User: What surface of the target does this binder cover? The target is a KTSC domain-containing protein from a candidate division KSB1 bacterium, possibly just one domain of it, and the binder is a nanobody.

Target: MASAILETKIERQPLKSHKLVSAGYDSDTWTFEVELKNGKVFQYYGVPEYIYKLFEEEDAKARFFDEYIKDAGYSFSQVD

Starting nanobody: QVQLQESGGGLVQAGDSLRLSCAASGRTSNILVSGWFRQAPGKEREFVAGILYGLGKTHYADFVKGRFTISRDNVKNTVYLQMNSLKPEDTAVYYCAALVRYYDGGILVAYVYWGQGTQVTVSS

Here is the predicted structure of the unmutated complex.
Amino acid sequence: MASAILETKIERQPLKSHKLVSAGYDSDTWTFEVELKNGKVFQYYGVPEYIYKLFEEEDAKARFFDEYIKDAGYSFSQVD
Amino acid sequence: QVQLQESGGGLVQAGDSLRLSCAASGRTSNILVSGWFRQAPGKEREFVAGILYGLGKTHYADFVKGRFTISRDNVKNTVYLQMNSLKPEDTAVYYCAALVRYYDGGILVAYVYWGQGTQVTVSS
């Protein structure tokens, strides 16, 4: 992994949550990325930037993720 | 299958109030989030307000905080935007949007539906 791929990586910010460790978003690719307490990392595709902005403002991060991202029907992959 | 129809736009004077409505029809039980966006001529569409159906919480863009209120009537499947203290800068086409979850061929799919928009014009 060379330094030139940093523009393709999603920078994550730490979260205060019982389930989520960190999350980030790439507005160019509409990709939401989340790190879970179990160490797994998932990417969700086609997530509108508006939904990520609501996630950022929401205090109940884990419930928001579950209801409006994980279980909303976006395509996704485990990336770690 | 969700259809959204905005109403309530019009021409008003600075300082006036308007209430926009967004009536949803079709498979409305699958709506997760509704929101209002606006687009002025020559500008990109921007978020105004959103409401989360499950959590019931509301969120607002900084420029409208304190002046606009989003609310929802579950029985009528209608989302409202109460706009107070209108300014000429609020002149735009206002769009309703809904994030919907539905099955397509046994696969769960997220989709955003948009209304056709309602014009709000605020003259000084």

Advisor: It covers a largely helical face, from the target's Tyr50, Ile51 and Leu54 across Phe64 and Tyr68 to a loop at Ala72, Gly73 and Tyr74. Glu57, Glu58 and Arg63 add charge. All three nanobody CDR loops and part of its framework take part, with residues numbered sequentially along each chain. Every structure and binding verdict here comes from computation, not measurement. Each variant is compared with the reference, the best design so far.

User: If we mutate the binder's arginine 101 to asparagine, does it hold the target any differently?

Advisor: Not really; predicted binding is about the same, and the starting design remains the reference. Arg101, in CDR3, hydrogen-bonds to the backbone of the target's Asp71 and rests against Ala72. The shorter asparagine only grazes both, so those contacts seem dispensable here.

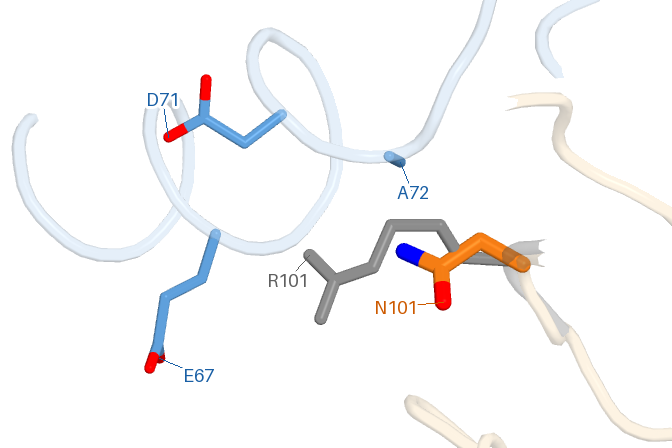
Arginine 101 to asparagine near the target's Glu67, Asp71 and Ala72, with the old side chain gray, the new one orange and target residues blue. Dashes in these pictures mark polar contacts in a single prediction; some don't hold up in repeat predictions, and the text doesn't count them.

User: Is leucine 52 to valine likely to hurt the interaction?

Advisor: Yes, it likely does, so Leu52 stays. This CDR2 leucine sits against the target's Phe64 and Tyr68. Valine may be too short to reach those rings, but the variant has no reliable modelled pose to confirm that.

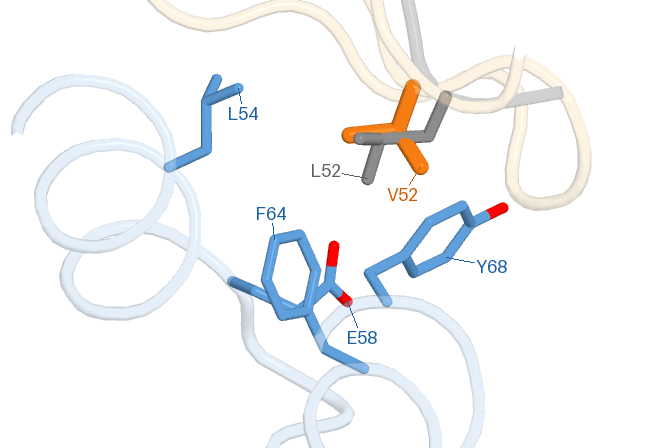
Leucine 52 to valine, with the target's Leu54, Glu58, Phe64 and Tyr68.

User: Give a verdict on valine 112 to threonine: tighter, looser or the same?

Advisor: Much tighter, by prediction, and this variant becomes the reference. Val112, in CDR3, only brushes the target's Pro48. Threonine has nearly the same shape but carries a hydroxyl, and it both hydrogen-bonds to the target's Tyr50 and lies against it. That pairing plausibly outweighs two losses elsewhere: the binder's Val33 leaves Ile51, and its His59 loses a hydrogen bond to Glu57.

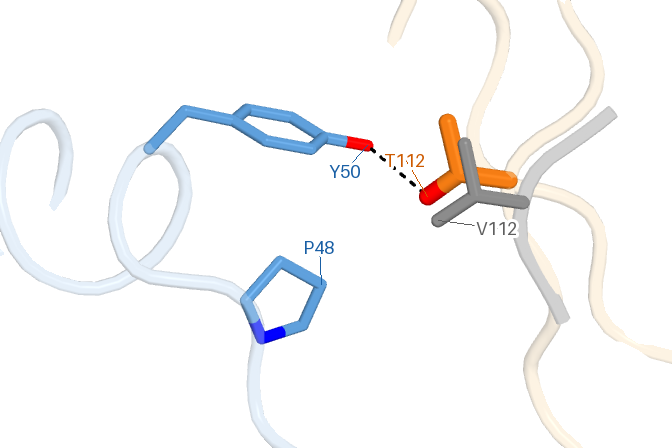
Valine 112 to threonine, with the target's Pro48 and Tyr50.

User: Does isoleucine 107 to glycine impair binding?

Advisor: No, predicted binding is left intact, and the reference is unchanged. Neither residue at this CDR3 position makes a lasting contact with the target, which probably explains why the whole side chain can go.

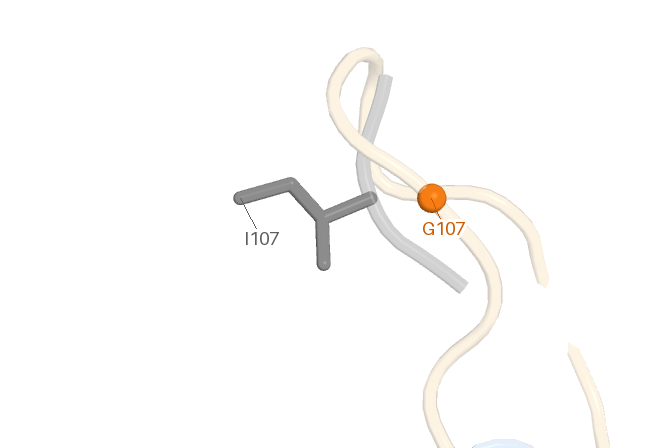
Isoleucine 107 to glycine, with no target residue near enough to draw.

User: Is binding diminished in the tyrosine 53 to proline variant?

Advisor: Yes, it is predicted to fall sharply, so Tyr53 stays. Both residues make only glancing contact with the target's Tyr68, and the binder's Leu55 even gains a contact with Phe64, so the contacts don't explain the drop. Proline restricts the backbone and lacks an amide hydrogen, which may suit this part of CDR2 poorly.

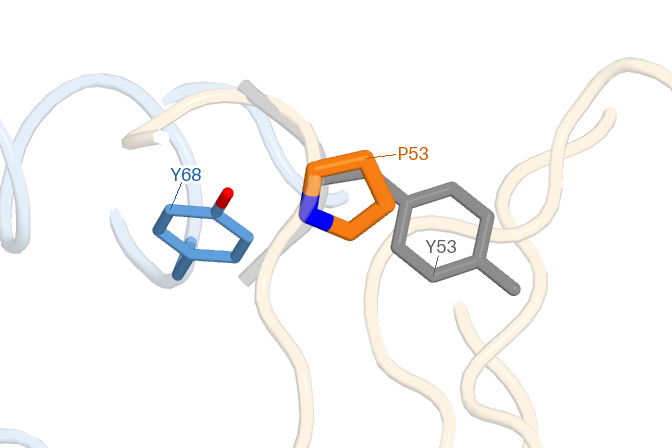
Tyrosine 53 to proline, with the target's Tyr68.

User: Suppose we introduce leucine 52 to phenylalanine. What happens to binding?

Advisor: Predicted binding decreases greatly, and the mutation is dropped. Leucine's fit against the target's Phe64 and Tyr68 gives way to a complex that cannot be modelled with confidence. Since both a smaller and a larger hydrophobic residue fare worse, the site probably selects for shape as well as greasiness.

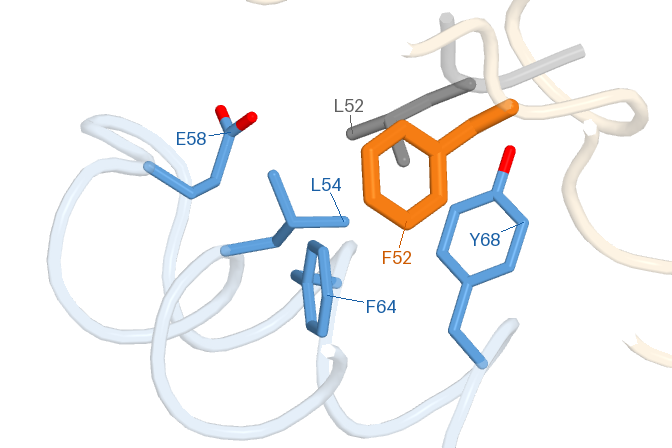
Leucine 52 to phenylalanine, with the target's Leu54, Glu58, Phe64 and Tyr68.

User: With valine 33 to phenylalanine, does the binder's hold change?

Advisor: Yes, it is predicted to hold better, and this becomes the reference, keeping Thr112. Val33, in CDR1, touches the target's Tyr68, whereas phenylalanine reaches Tyr50 and Leu54, a hydrophobic patch that should suit a broad ring. The binder's Tyr53 also gains a backbone hydrogen bond to Tyr68 and its Leu55 meets Phe64, while its Leu99 leaves Ile51. The benefit may therefore come partly from neighbours settling differently.

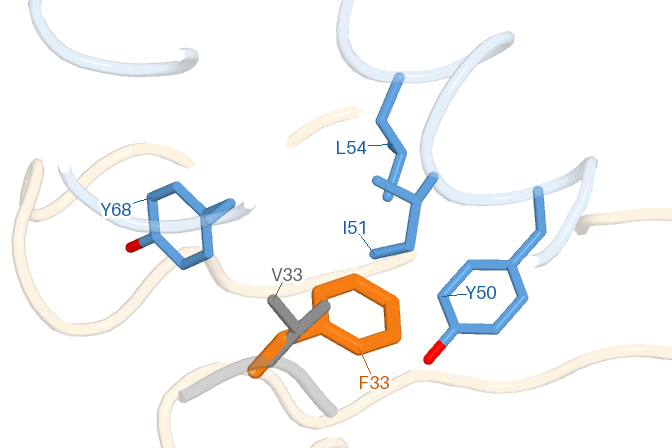
Valine 33 to phenylalanine, with the target's Tyr50, Ile51, Leu54 and Tyr68.

User: Would glycine 54 to leucine hurt the interaction?

Advisor: No, it probably stays the same, and the reference keeps glycine. The binder's Gly54, in CDR2, makes backbone hydrogen bonds to the target's Arg63 and Tyr68. Leucine preserves these and adds contact with Glu67 and Tyr68, but the binder's Ala110 loses its snug fit against Gly73. The gain and loss may cancel, or the backbone may be what matters here.

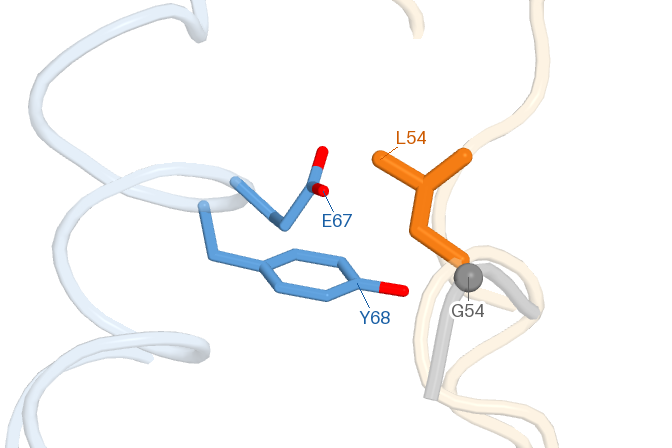
Glycine 54 to leucine, with the target's Glu67 and Tyr68.

User: What about leucine 52 to lysine: tighter, looser or the same?

Advisor: Far looser in the prediction, so Leu52 stays. There is no trustworthy pose from which to read new contacts. Lysine would bring a charge to where leucine meets the target's Phe64 and Tyr68, and burying it is likely costly. Like valine and phenylalanine, it also lacks leucine's shape.

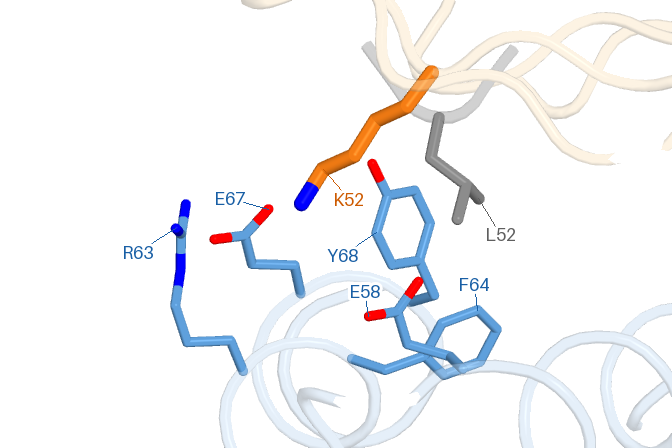
Leucine 52 to lysine, laid onto the reference's pose, with the target's Glu58, Arg63, Phe64, Glu67 and Tyr68.

User: Is binding impaired by leucine 55 to proline?

Advisor: Yes, the predicted impairment is severe, and the mutation is set aside. Leu55, in CDR2, nestles among the target's Glu58, Arg63, Phe64 and Tyr68. Proline merely skims Arg63, Glu67 and Tyr68. Its compact ring probably cannot fill the space, and it may also bend the loop.

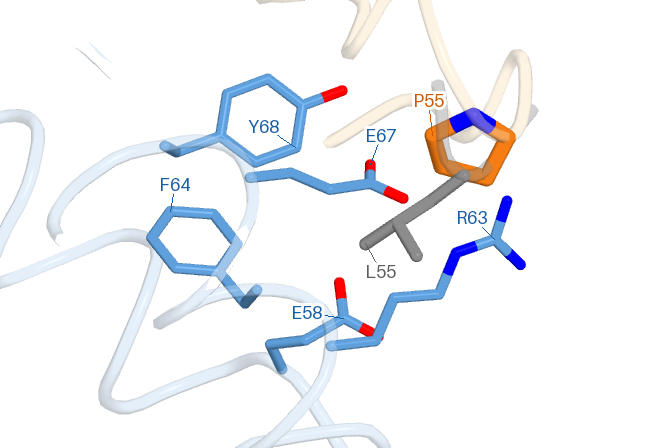
Leucine 55 to proline, with the target's Glu58, Arg63, Phe64, Glu67 and Tyr68.

User: Does threonine 112 to aspartate diminish binding?

Advisor: Yes, predicted binding is diminished, so Thr112 stays. Aspartate still hydrogen-bonds to the target's Tyr50 but no longer lies against it. The binder's His59 and Ala110 also lose close contact with Glu58 and Gly73, respectively. Taken with the valine result, this suggests that the position benefits from a hydrogen bond and a close fit together.

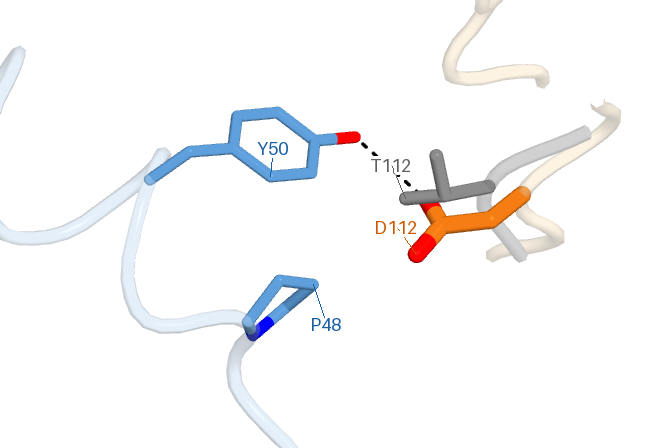
Threonine 112 to aspartate, with the target's Pro48 and Tyr50.

User: What happens if we introduce leucine 55 to lysine?

Advisor: Binding is expected to decrease steeply, and Leu55 is retained. The target's nearby Glu58 might look like a partner for lysine, yet lysine forms no stable target contact, and the binder's Tyr53 loses its backbone hydrogen bond to Tyr68. As with proline, the likely cost is losing leucine's hydrophobic fit beside Phe64 and Tyr68.

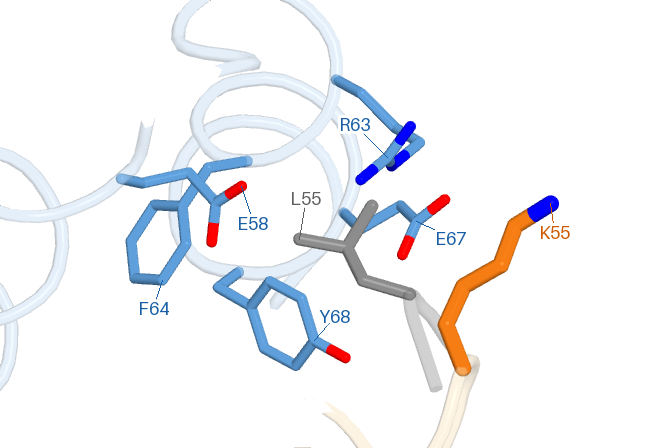
Leucine 55 to lysine, with the target's Glu58, Arg63, Phe64, Glu67 and Tyr68.

User: If we swap leucine 108 to valine, is the hold any different?

Advisor: Yes, the modelled hold weakens, so the reference keeps leucine. Leu108, in CDR3, covers the target's Ala72 and Gly73. Valine reaches only Gly73, and the binder's Ala110 loses its close fit there too. These small target residues offer little side chain, so the binder probably has to supply the reach.

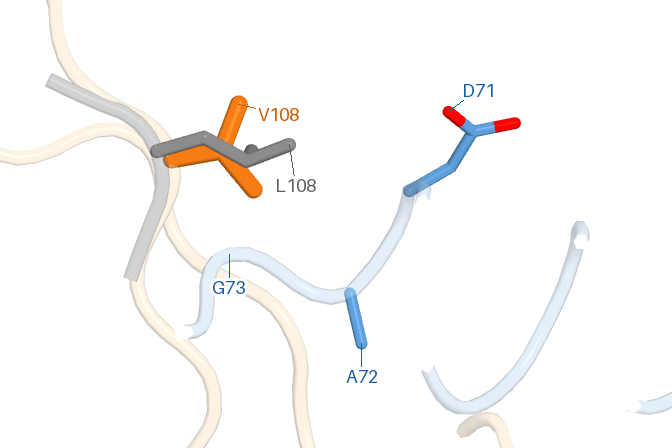
Leucine 108 to valine, with the target's Asp71, Ala72 and Gly73.

User: On the current reference, is arginine 101 to asparagine likely to hurt?

Advisor: No, it should actually help, and the variant becomes the reference. Arginine's hydrogen bond to the backbone of the target's Asp71 and its contact with Ala72 are replaced by a hydrogen bond to the Ala72 backbone. The same mutation is neutral in the starting design, where that bond is absent. Phe33 and Thr112 may seat the binder so that the short amide can reach, though their roles are not separated.

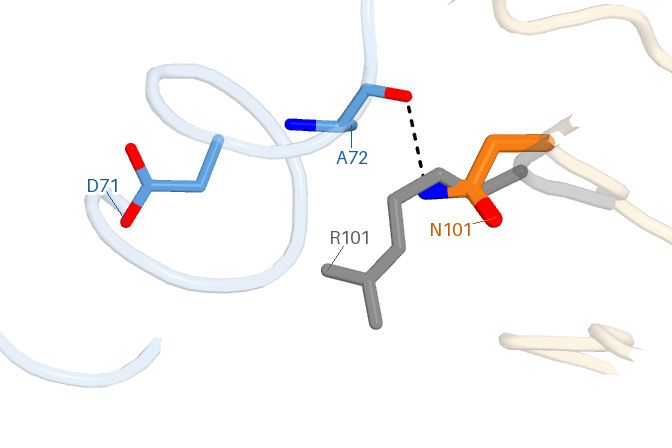
Arginine 101 to asparagine, with the target's Asp71 and Ala72.

User: What is the verdict on valine 109 to leucine?

Advisor: The same predicted binding, so Val109 stays. Either side chain at this CDR3 position only brushes the target's Ala72 and Gly73, and the extra carbon finds no new partner.

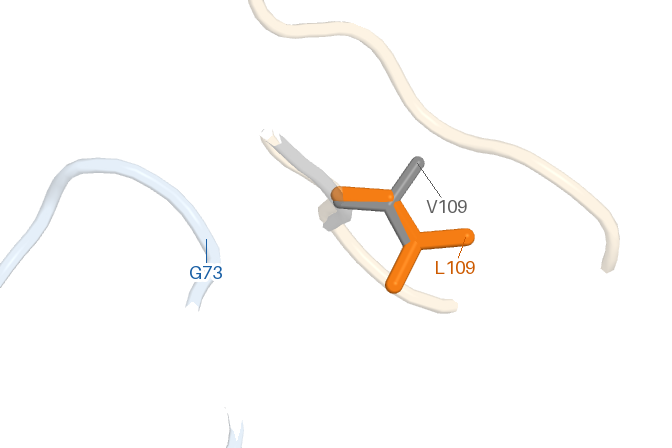
Valine 109 to leucine, with the target's Gly73.

User: Does leucine 32 to phenylalanine impair binding?

Advisor: Yes, heavily, according to the prediction, and it is not kept. Both residues at this CDR1 position contact the target's Tyr68 and Ala72, but the surroundings shift. The binder's Phe33 gains Ile51, its Leu99 gains Tyr50, and its His59 trades close contact with Glu57 for a hydrogen bond. In CDR2, Tyr53 loses its backbone bond to Tyr68 and Leu55 leaves Phe64. The larger ring may be nudging that loop out of place.

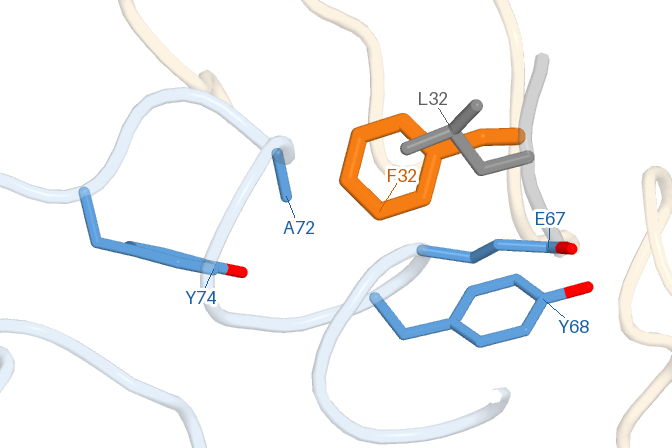
Leucine 32 to phenylalanine, with the target's Glu67, Tyr68, Ala72 and Tyr74.

User: Which design is best overall?

Advisor: The one combining valine 112 to threonine, valine 33 to phenylalanine and arginine 101 to asparagine. It is predicted to bind far better than the starting design, with a confidently modelled interface.

Final nanobody: QVQLQESGGGLVQAGDSLRLSCAASGRTSNILFSGWFRQAPGKEREFVAGILYGLGKTHYADFVKGRFTISRDNVKNTVYLQMNSLKPEDTAVYYCAALVNYYDGGILVAYTYWGQGTQVTVSS

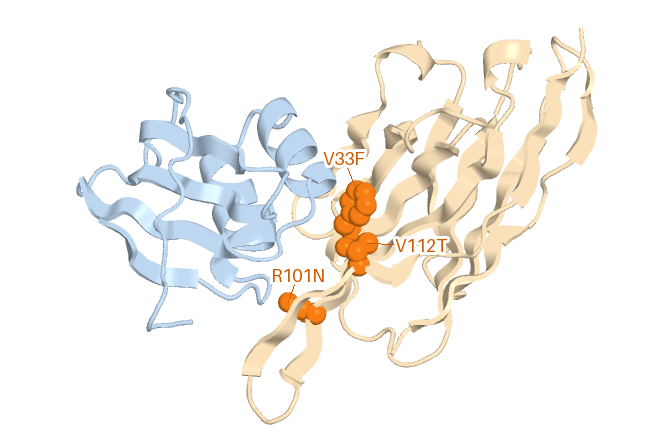
The whole final complex, with the target pale blue, the binder pale orange and the side chains that differ from the start as orange spheres.

User: So what does this target want from a binder?

Advisor: Around the target's Phe64 and Tyr68, the predictions favor leucines at binder positions 32, 52 and 55, with the CDR2 backbone hydrogen-bonding to Tyr68. At the target's Tyr50 and Leu54, they favor an aromatic ring at 33 and a small, neutral hydrogen-bonding residue, threonine, at 112. Along the target's Ala72 to Tyr74 loop, they favor leucine's reach at 108 and, with Phe33 and Thr112 present, asparagine at 101.

Other modelled contacts are untested by mutation. The binder's framework residues Phe37 and Phe47 meet Tyr50 and Leu54, its Lys57 and His59 engage Glu58, and its Ala110 bonds backbone to backbone with Gly73.

Binder positions 54, 107 and 109 tolerate the changes tried, without predicted gain. The predictions argue against proline at 53 or 55, lysine at 52 or 55, aspartate at 112, phenylalanine at 32 or 52, and shortening leucine to valine at 52 or 108.